# Tuning a nanobody against a Heimdallarchaeum MoaD/ThiS family protein

The target is a MoaD/ThiS family protein from Heimdallarchaeum: MRVIFRLFGQLRSTLGNKAEVEIELEDKEITVLEAIEFLTKTYPELDGLLFTNKKLHSFYNIMINSKTIHHEELSTYLVTEDKTEISILPFVAGG

The starting nanobody, numbered sequentially rather than by an antibody scheme: QVQLQESGGGLVQPGGSLRLSCAASGTIVEDGIFGWYRQAPGKERELVASINLSDVTNYAESVEGRFTISRDNVKNTLYLQMNSLKPEDTAMYYCRDRFTGSWGQGTQVTVSS

Co-folded model of the target and the binder:
Amino acid sequence: MRVIFRLFGQLRSTLGNKAEVEIELEDKEITVLEAIEFLTKTYPELDGLLFTNKKLHSFYNIMINSKTIHHEELSTYLVTEDKTEISILPFVAGG
Amino acid sequence: QVQLQESGGGLVQPGGSLRLSCAASGTIVEDGIFGWYRQAPGKERELVASINLSDVTNYAESVEGRFTISRDNVKNTLYLQMNSLKPEDTAMYYCRDRFTGSWGQGTQVTVSS
């Protein structure tokens, strides 16, 4: 299964302005949190930006198919479709 | 190279307990995404327990409340504590580094009276 990450802001600039990166894994399903962790193992320079004390930094908004995935759902929300796009948006609107 | 070595399997009576170990080299258990899988005769290999980088654990419904995945970061070892074992838990058990796709060789668990 392949997962496509759309990156913005500092995440994008840290990877040389790559707007999209793809990870490939043998599992047929994975949680959104696990997918983001695969991303940080593939690109270790993102780990300190995305995670603080092993928790996803609250600065980031996670979206699939224009739907926001709340942080409390990340560890249970399953990605099952090949080429699913996960957008990681810096900056939380509102507040 | 990632190498995974399972141990702790054996023959046990229904209701008994076993603790499986997976000694790892070439990968750091603390920094990994790991799982325990099992394969019973005539069945496909299935994930029974997982632990991720954030220490979030997940379990198959058939083992929920009976099995516990954990890790010892000092010994670089993954564990599966299996309690209240049933004949249906009889299988070859494998640990896996889910990021690299590496498998251990497996350890047999047989639950029989």
């Amino acid at each position: 299964m392949r997962v496509i990450f759309r990156l913005f802001g500092q995440l994008r600039s840290t990877l040389g302005n790559k707007a999209e990166v793809e990870i490939e894994l043998e599992d047929k399903e994975i949680t959104v949190l696990e997918a983001i962790e695969f991303l940080t193992k593939t690109y270790p320079e993102l780990d300190g930006l995305l995670f603080t004390n092993k928790k996803l930094h609250s600065f980031y908004n996670i979206m699939i198919n224009s739907k926001t995935i709340h942080h409390e759902e990340l560890s249970t929300y399953l990605v099952t479709e090949d080429k699913t796009e996960i957008s990681i948006l810096p900056f939380v609107a509102g507040g | 190279q990632v190498q995974l070595q399972e141990s702790g399997g054996g023959l046990v009576q229904p209701g008994g307990s076993l603790r499986l170990s997976c000694a790892a080299s070439g990968t750091i258990v603390e920094d990994g995404i790991f799982g325990w899988y099992r394969q019973a005769p005539g069945k496909e290999r299935e994930l029974v327990a997982s632990i991720n980088l954030s220490d979030v654990t997940n379990y198959a419904e058939s083992v929920e409340g009976r099995f516990t995945i954990s890790r010892d970061n000092v010994k670089n070892t993954l564990y599966l504590q299996m309690n209240s074992l049933k004949p249906e838990d009889t299988a070859m058990y494998y640990c896996r580094d889910r990021f690299t796709g590496s498998w251990g060789q497996g350890t047999q668990v047989t639950v029989s009276s």

The structures and binding effects described here, however plausible, are computed rather than measured.

## 1. What do R98Q and F99R do in CDR3?

The binder's Arg98 forms salt bridges with target Asp27 and Glu34, while its Phe99 rests against target Phe38, Lys41 and Thr42. The candidate is predicted to bind far more weakly than the starting design, which remains the baseline. It has no reliable modelled position on the target. Losing either the salt bridges or the aromatic packing could be responsible.

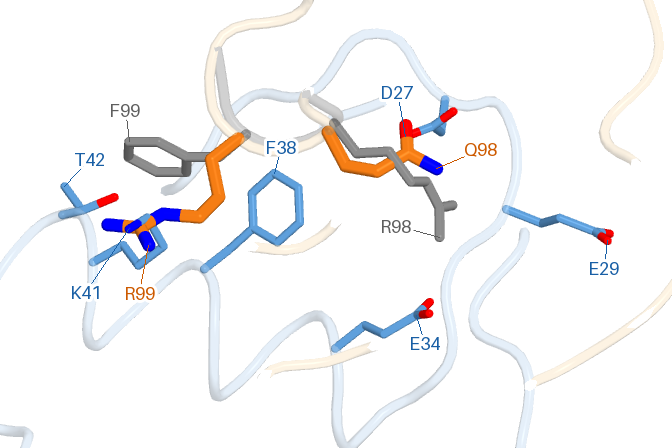
R98Q and F99R overlaid on the baseline pose near target Asp27, Glu34 and Phe38, with old side chains gray, new ones orange and target residues blue. The close-ups each come from a single predicted structure, whose polar contacts are dashed; a bond that most other predictions lack is treated as absent in the text.

## 2. How does CDR2 take L53N and S54R?

Binder Leu53 lies against target Glu37 and Lys41, and binder Ser54 hydrogen-bonds to that glutamate and the target's Lys54 backbone. The pair underperforms in silico. Its placement is uncertain, but asparagine may pack less well than leucine, or arginine may crowd the serine's site.

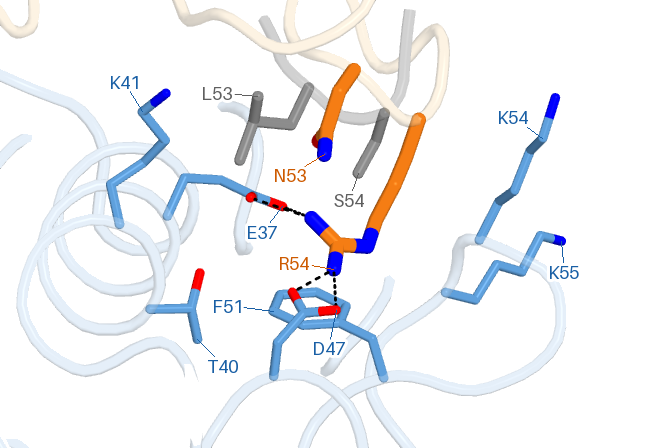
L53N and S54R beside target Glu37, Lys41 and Lys54.

## 3. What follows from N58Y and R96T?

The binder's Asn58 grazes target Ser75, and its Arg96 pairs with target Glu26 and Asp27. This candidate is a far poorer predicted binder. No dependable structure emerges, though removing a positive charge beside an acidic loop is a plausible cause.

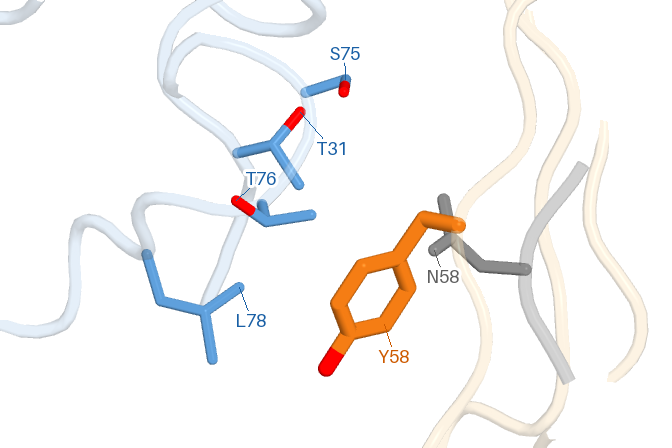
N58Y near target Ser75 and Thr76.

## 4. Do E30G and S54G make a difference?

Glycine replaces binder Glu30, which brushes target Lys54, and the hydrogen-bonding Ser54. Predicted binding is about the same, and neither replacement is kept. Gly54 only skims target Glu37 and Lys54, suggesting that the serine's hydrogen bonds are dispensable, unless E30G offsets their loss.

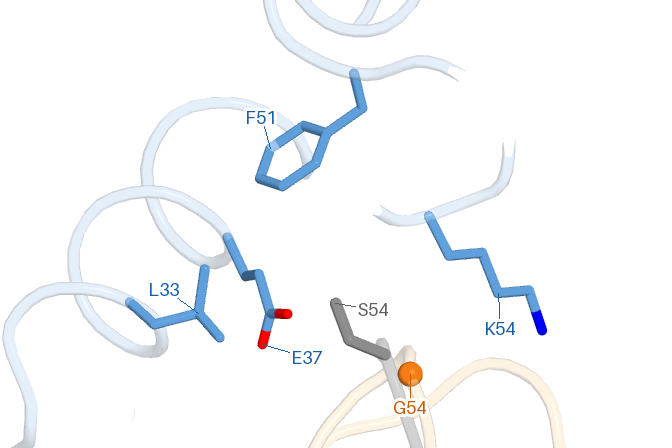
S54G beside target Glu37 and Lys54.

## 5. What does R98G do alone?

This replacement removes the binder side chain that bridges target Asp27 and Glu34. It is predicted to impair binding severely, and the binder's position becomes unclear. Arg98 evidently matters, probably through its charge and reach, although glycine may also loosen the loop.

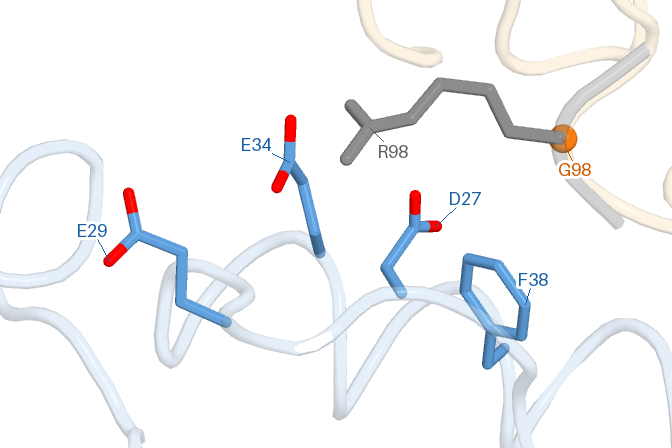
R98G overlaid on the baseline pose near target Asp27 and Glu34.

## 6. How does I33N fare in CDR1?

Binder Ile33 nestles against target Glu37 and Phe38. With asparagine there, the nanobody is predicted to bind much worse. There is no trustworthy complex to inspect, but a polar amide is probably a poor substitute for hydrocarbon against an aromatic ring.

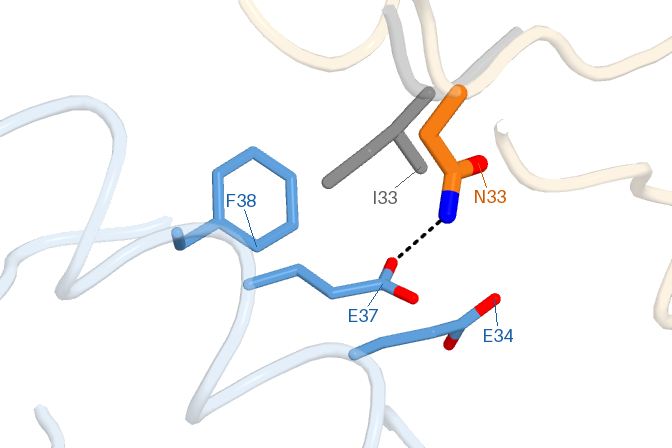
I33N beside target Glu37 and Phe38.

## 7. What changes with N52T?

In CDR2, binder Asn52 both touches and hydrogen-bonds to target Glu37. Threonine outperforms it in silico, and this candidate becomes the baseline. Thr52 sits against target Glu34, while binder Val56 trades its contact with target Ser75 for Leu33. The compact, branched side chain may let the loop settle into better hydrophobic packing.

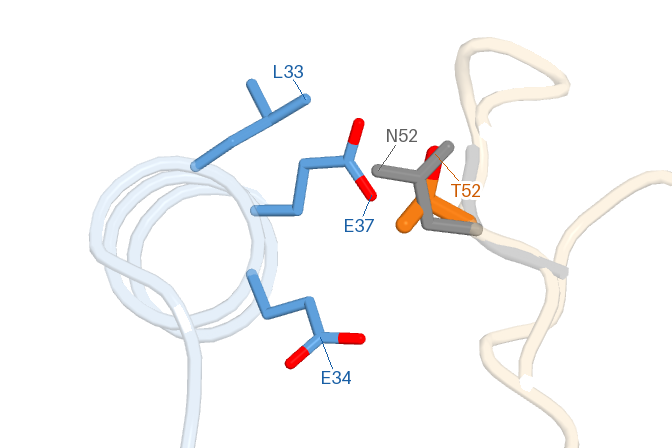
N52T among target Leu33, Glu34 and Glu37.

## 8. How does R96K compare?

Binder Arg96 makes salt bridges to target Glu26 and Asp27. Lysine leaves predicted binding essentially unchanged, so the baseline keeps arginine. Lys96 reaches the same partners, which suggests that this site needs a positive charge more than a particular shape.

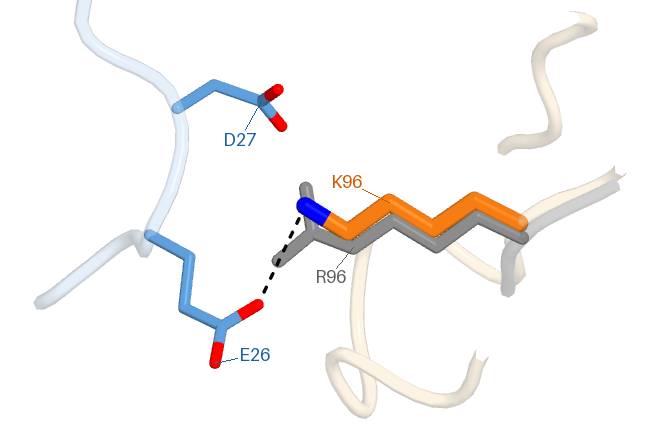
R96K facing target Glu26 and Asp27.

## 9. What comes of D31N with R98Y?

The binder's Asp31 has a backbone hydrogen bond to target Lys41, and its Arg98 pairs with target Asp27 and Glu34. The candidate underperforms badly in silico and cannot be placed reliably. Tyrosine's lack of charge is the likelier cause, since a backbone bond need not depend on the side chain, but neither replacement is isolated.

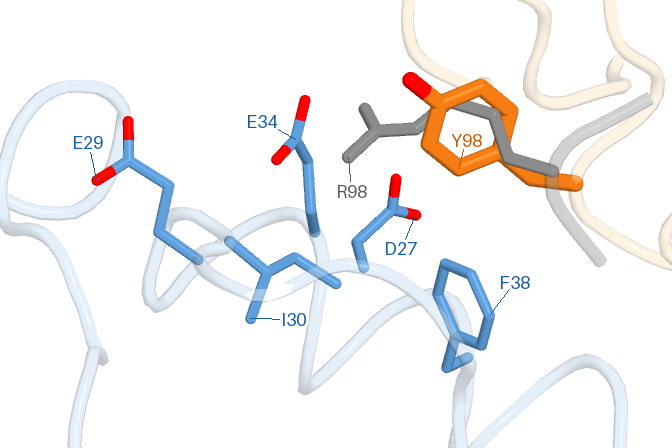
R98Y overlaid on the baseline pose near target Asp27, Glu34 and Phe38.

## 10. What is the effect of R98W?

Tryptophan puts a large ring system where binder Arg98 meets target Asp27 and Glu34. The result is a much poorer predicted binder, with no settled orientation. Since glycine also fares badly here, the common problem appears to be the missing charge, which bulk cannot supply.

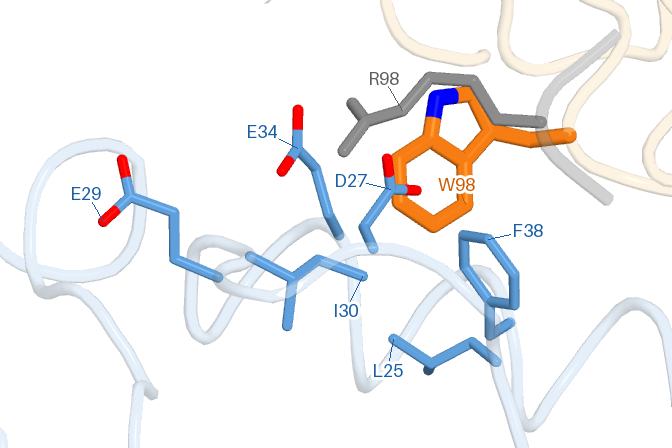
R98W overlaid on the baseline pose near target Asp27, Ile30 and Glu34.

## 11. Where do S50N and N58Q lead?

In the baseline, binder Ser50 hydrogen-bonds to target Glu34, and binder Asn58 to the backbone of target Ser75. The candidate is predicted to bind more weakly. Its contacts are uncertain, but both replacements lengthen a polar side chain and may upset the spacing those bonds need.

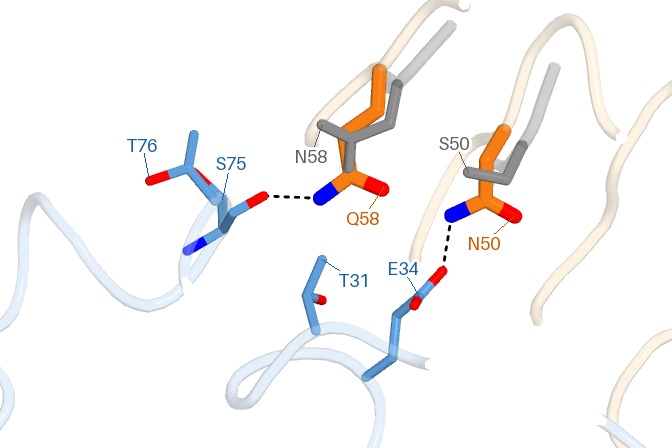
S50N and N58Q near target Glu34 and Ser75.

## 12. What about V56N and R96I?

The binder's Val56 leans on target Leu33, while its Arg96 engages target Glu26 and Asp27. Together these replacements are predicted to impair binding greatly, and no convincing arrangement is found. Both look mismatched, offering an amide to a leucine and a hydrocarbon to carboxylates.

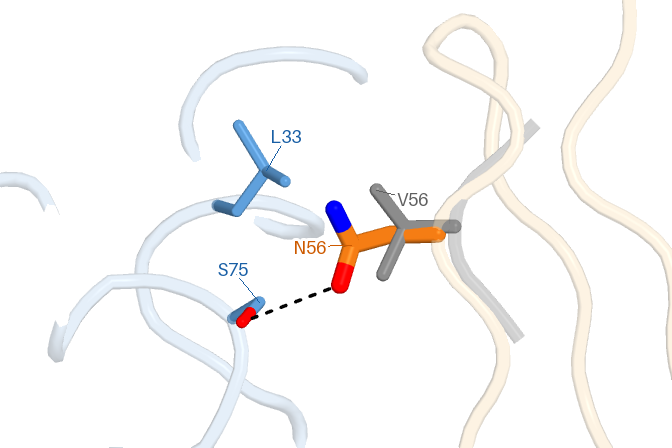
V56N near target Leu33 and Ser75.

## 13. What happens with T52F and V56F?

Binder Thr52 and Val56 touch target Glu34 and Leu33, respectively. With phenylalanine at both positions, the nanobody is predicted to bind far worse. The geometry is unresolved, though the rings may be too large for CDR2 to lie close to the target helix.

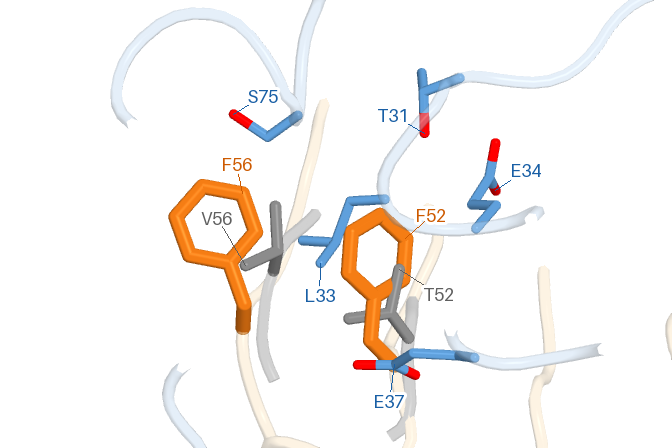
T52F and V56F beside target Leu33, Glu34 and Glu37.

## 14. How do E30S and L53R play out?

Binder Glu30 has no lasting target contact. Binder Leu53 rests on target Glu37 and Lys41, with a backbone hydrogen bond to the former. This candidate is predicted to bind far more tightly and becomes the baseline.

Arg53 keeps the leucine's contacts and adds a hydrogen bond to target Thr40 and a salt bridge to target Asp47, while binder Thr52 now presses against target Glu37. Arginine's long stem probably stands in for leucine as its tip reaches new partners, apparently outweighing the like charge of target Lys41 nearby. E30S may contribute too.

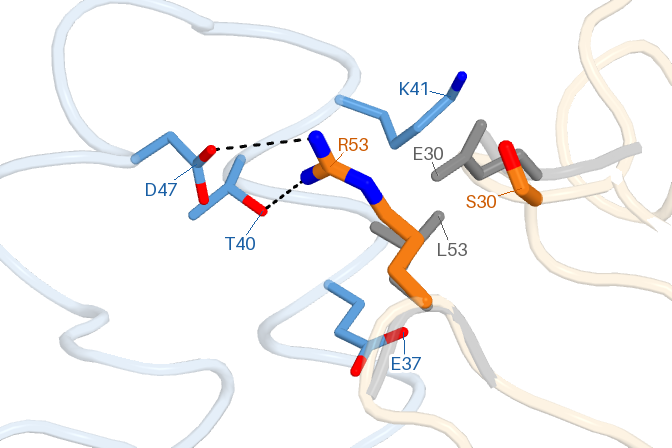
L53R and E30S, with target Glu37, Thr40, Lys41 and Asp47.

## 15. What do T52R and R98L do together?

Binder Thr52 touches and hydrogen-bonds to target Glu37, and binder Arg98 bridges target Asp27 and Glu34. The candidate underperforms heavily in silico, leaving its binding mode in doubt. An arginine added in CDR2 seemingly cannot make up for the one lost from CDR3, and may itself crowd the helix.

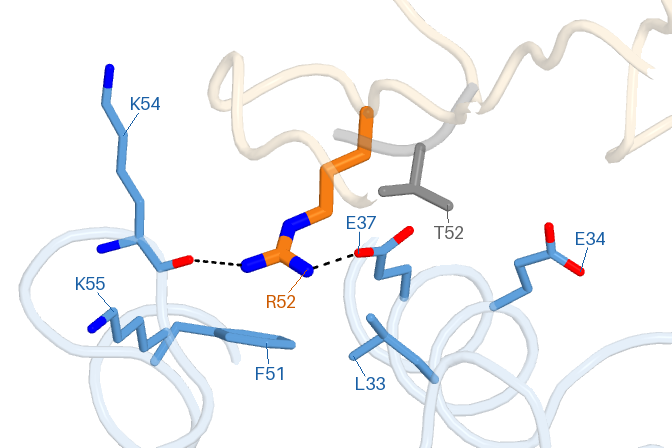
T52R near target Leu33, Glu34 and Glu37.

## 16. What if T52N and R53L restore the original CDR2?

The binder's Thr52 contacts target Glu37, and its Arg53 extends to target Thr40 and Asp47. Reverting both gives a far poorer predicted binder. Asn52 and Leu53 still engage target Glu37, but the links to Thr40 and Asp47 vanish, and binder Val56 leaves target Leu33. Binder Ser30 is still present, so it seems unable to account for the earlier gain alone.

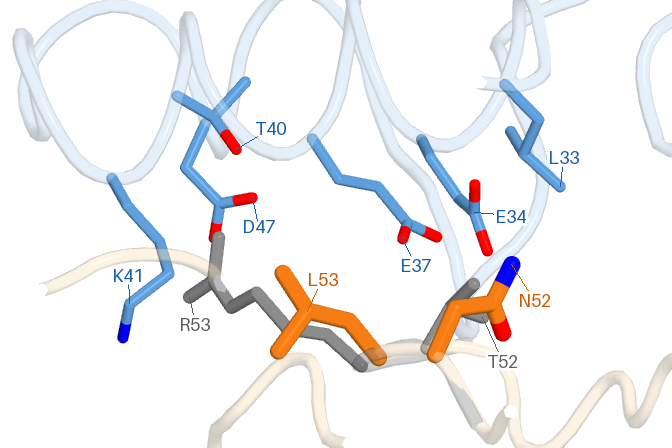
T52N and R53L with target Leu33, Glu37, Thr40 and Asp47.

## 17. How do I33F and R98Y perform?

Aromatic rings replace binder Ile33, which lies against target Glu37 and Phe38, and binder Arg98, the partner of target Asp27 and Glu34. The candidate is predicted to bind much more weakly and has no well-defined fit. Losing Arg98 could explain this by itself, so little can be concluded about Phe33.

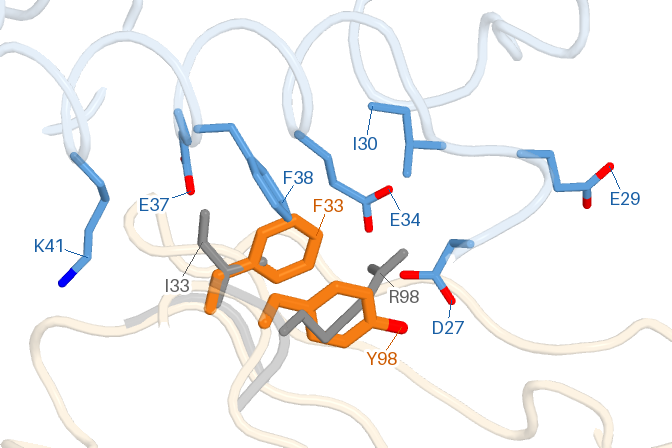
I33F and R98Y overlaid on the baseline pose near target Asp27, Glu34, Glu37 and Phe38.

## 18. What results from S50R and R98P?

Binder Ser50 hydrogen-bonds to target Glu34, part of the acidic patch that binder Arg98 occupies. The combination is predicted to impair binding sharply.

Arg50 takes over the salt bridges to target Asp27 and Glu34 and bonds to the target's Glu29 backbone, while Pro98 meets target Phe38. However, binder Arg53 loses its packing against target Glu37 and its hydrogen bond to Thr40. Supplying the charge from another position may shift the interface, and proline may distort CDR3.

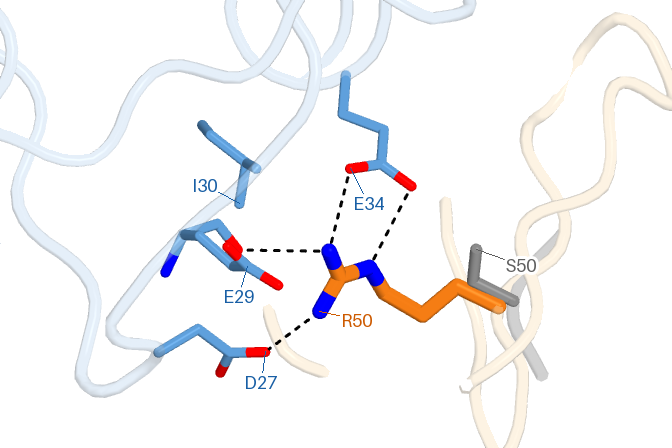
S50R near target Asp27, Glu29 and Glu34.

## 19. What does I28D with R96K do?

Binder Ile28 makes no persistent contact with the target, and binder Arg96 pairs with target Glu26 and Asp27. The candidate is a better predicted binder, and both replacements are kept. Lys96 preserves the salt bridges, Asp28 finds no steady partner, and binder Thr52 loses its packing against target Glu37. These contacts do not explain the gain. R96K was neutral in an earlier baseline, which hints at an indirect effect of I28D without establishing it.

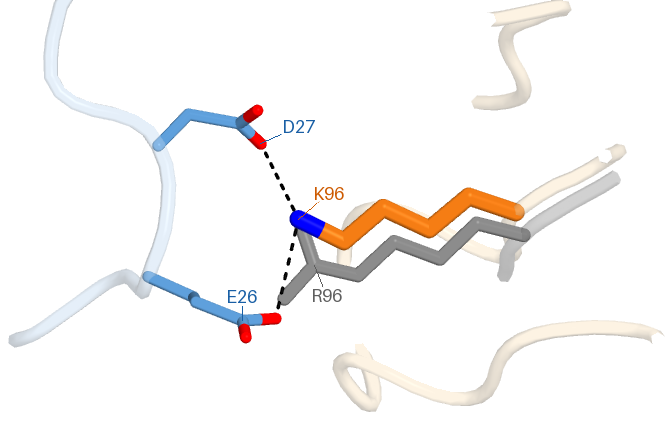
R96K beside target Glu26 and Asp27.

## What does this target want from a binder?

The best design overall carries I28D, E30S, N52T, L53R and R96K: QVQLQESGGGLVQPGGSLRLSCAASGTDVSDGIFGWYRQAPGKERELVASITRSDVTNYAESVEGRFTISRDNVKNTLYLQMNSLKPEDTAMYYCKDRFTGSWGQGTQVTVSS

It is predicted to bind far more tightly than the starting nanobody, through a confidently modelled interface.

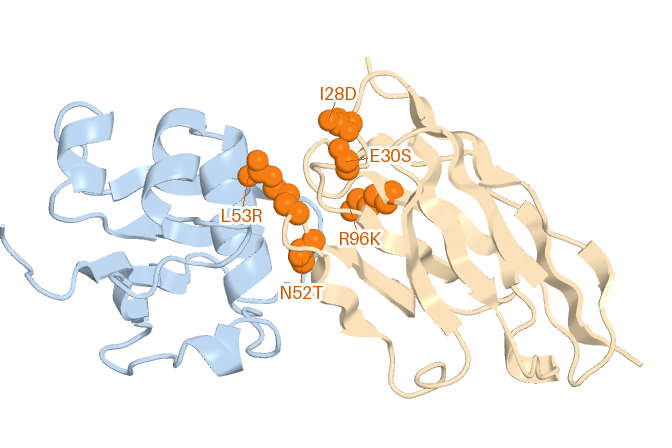
The whole final complex, with the target pale blue, the binder pale orange and side chains that differ from the start as orange spheres.

The predictions favor positive charges facing the target's acidic Glu26, Asp27 and Glu34. Binder position 96 accepts lysine or arginine. Position 98 should stay arginine: every candidate that replaces it is a far poorer predicted binder, even when another residue takes over its salt bridges.

Along the target helix, they favor hydrophobic side chains around Phe38, supplied by binder Ile33 and Phe99, although the latter is never changed alone. In CDR2, the preferred combination is a compact Thr52, a small hydrophobic Val56 against target Leu33, and a long, positive Arg53 reaching target Thr40 and Asp47. Short polar residues appear to suit binder positions 50 and 58, while position 54 seems to tolerate glycine.

The clearest things to avoid are removing the charge at binder position 98 and putting a polar amide at 33. Uncharged residues at 96 and bulky ones at 52, 54 or 56 also accompany weaker predicted binding, though that evidence comes only from paired replacements.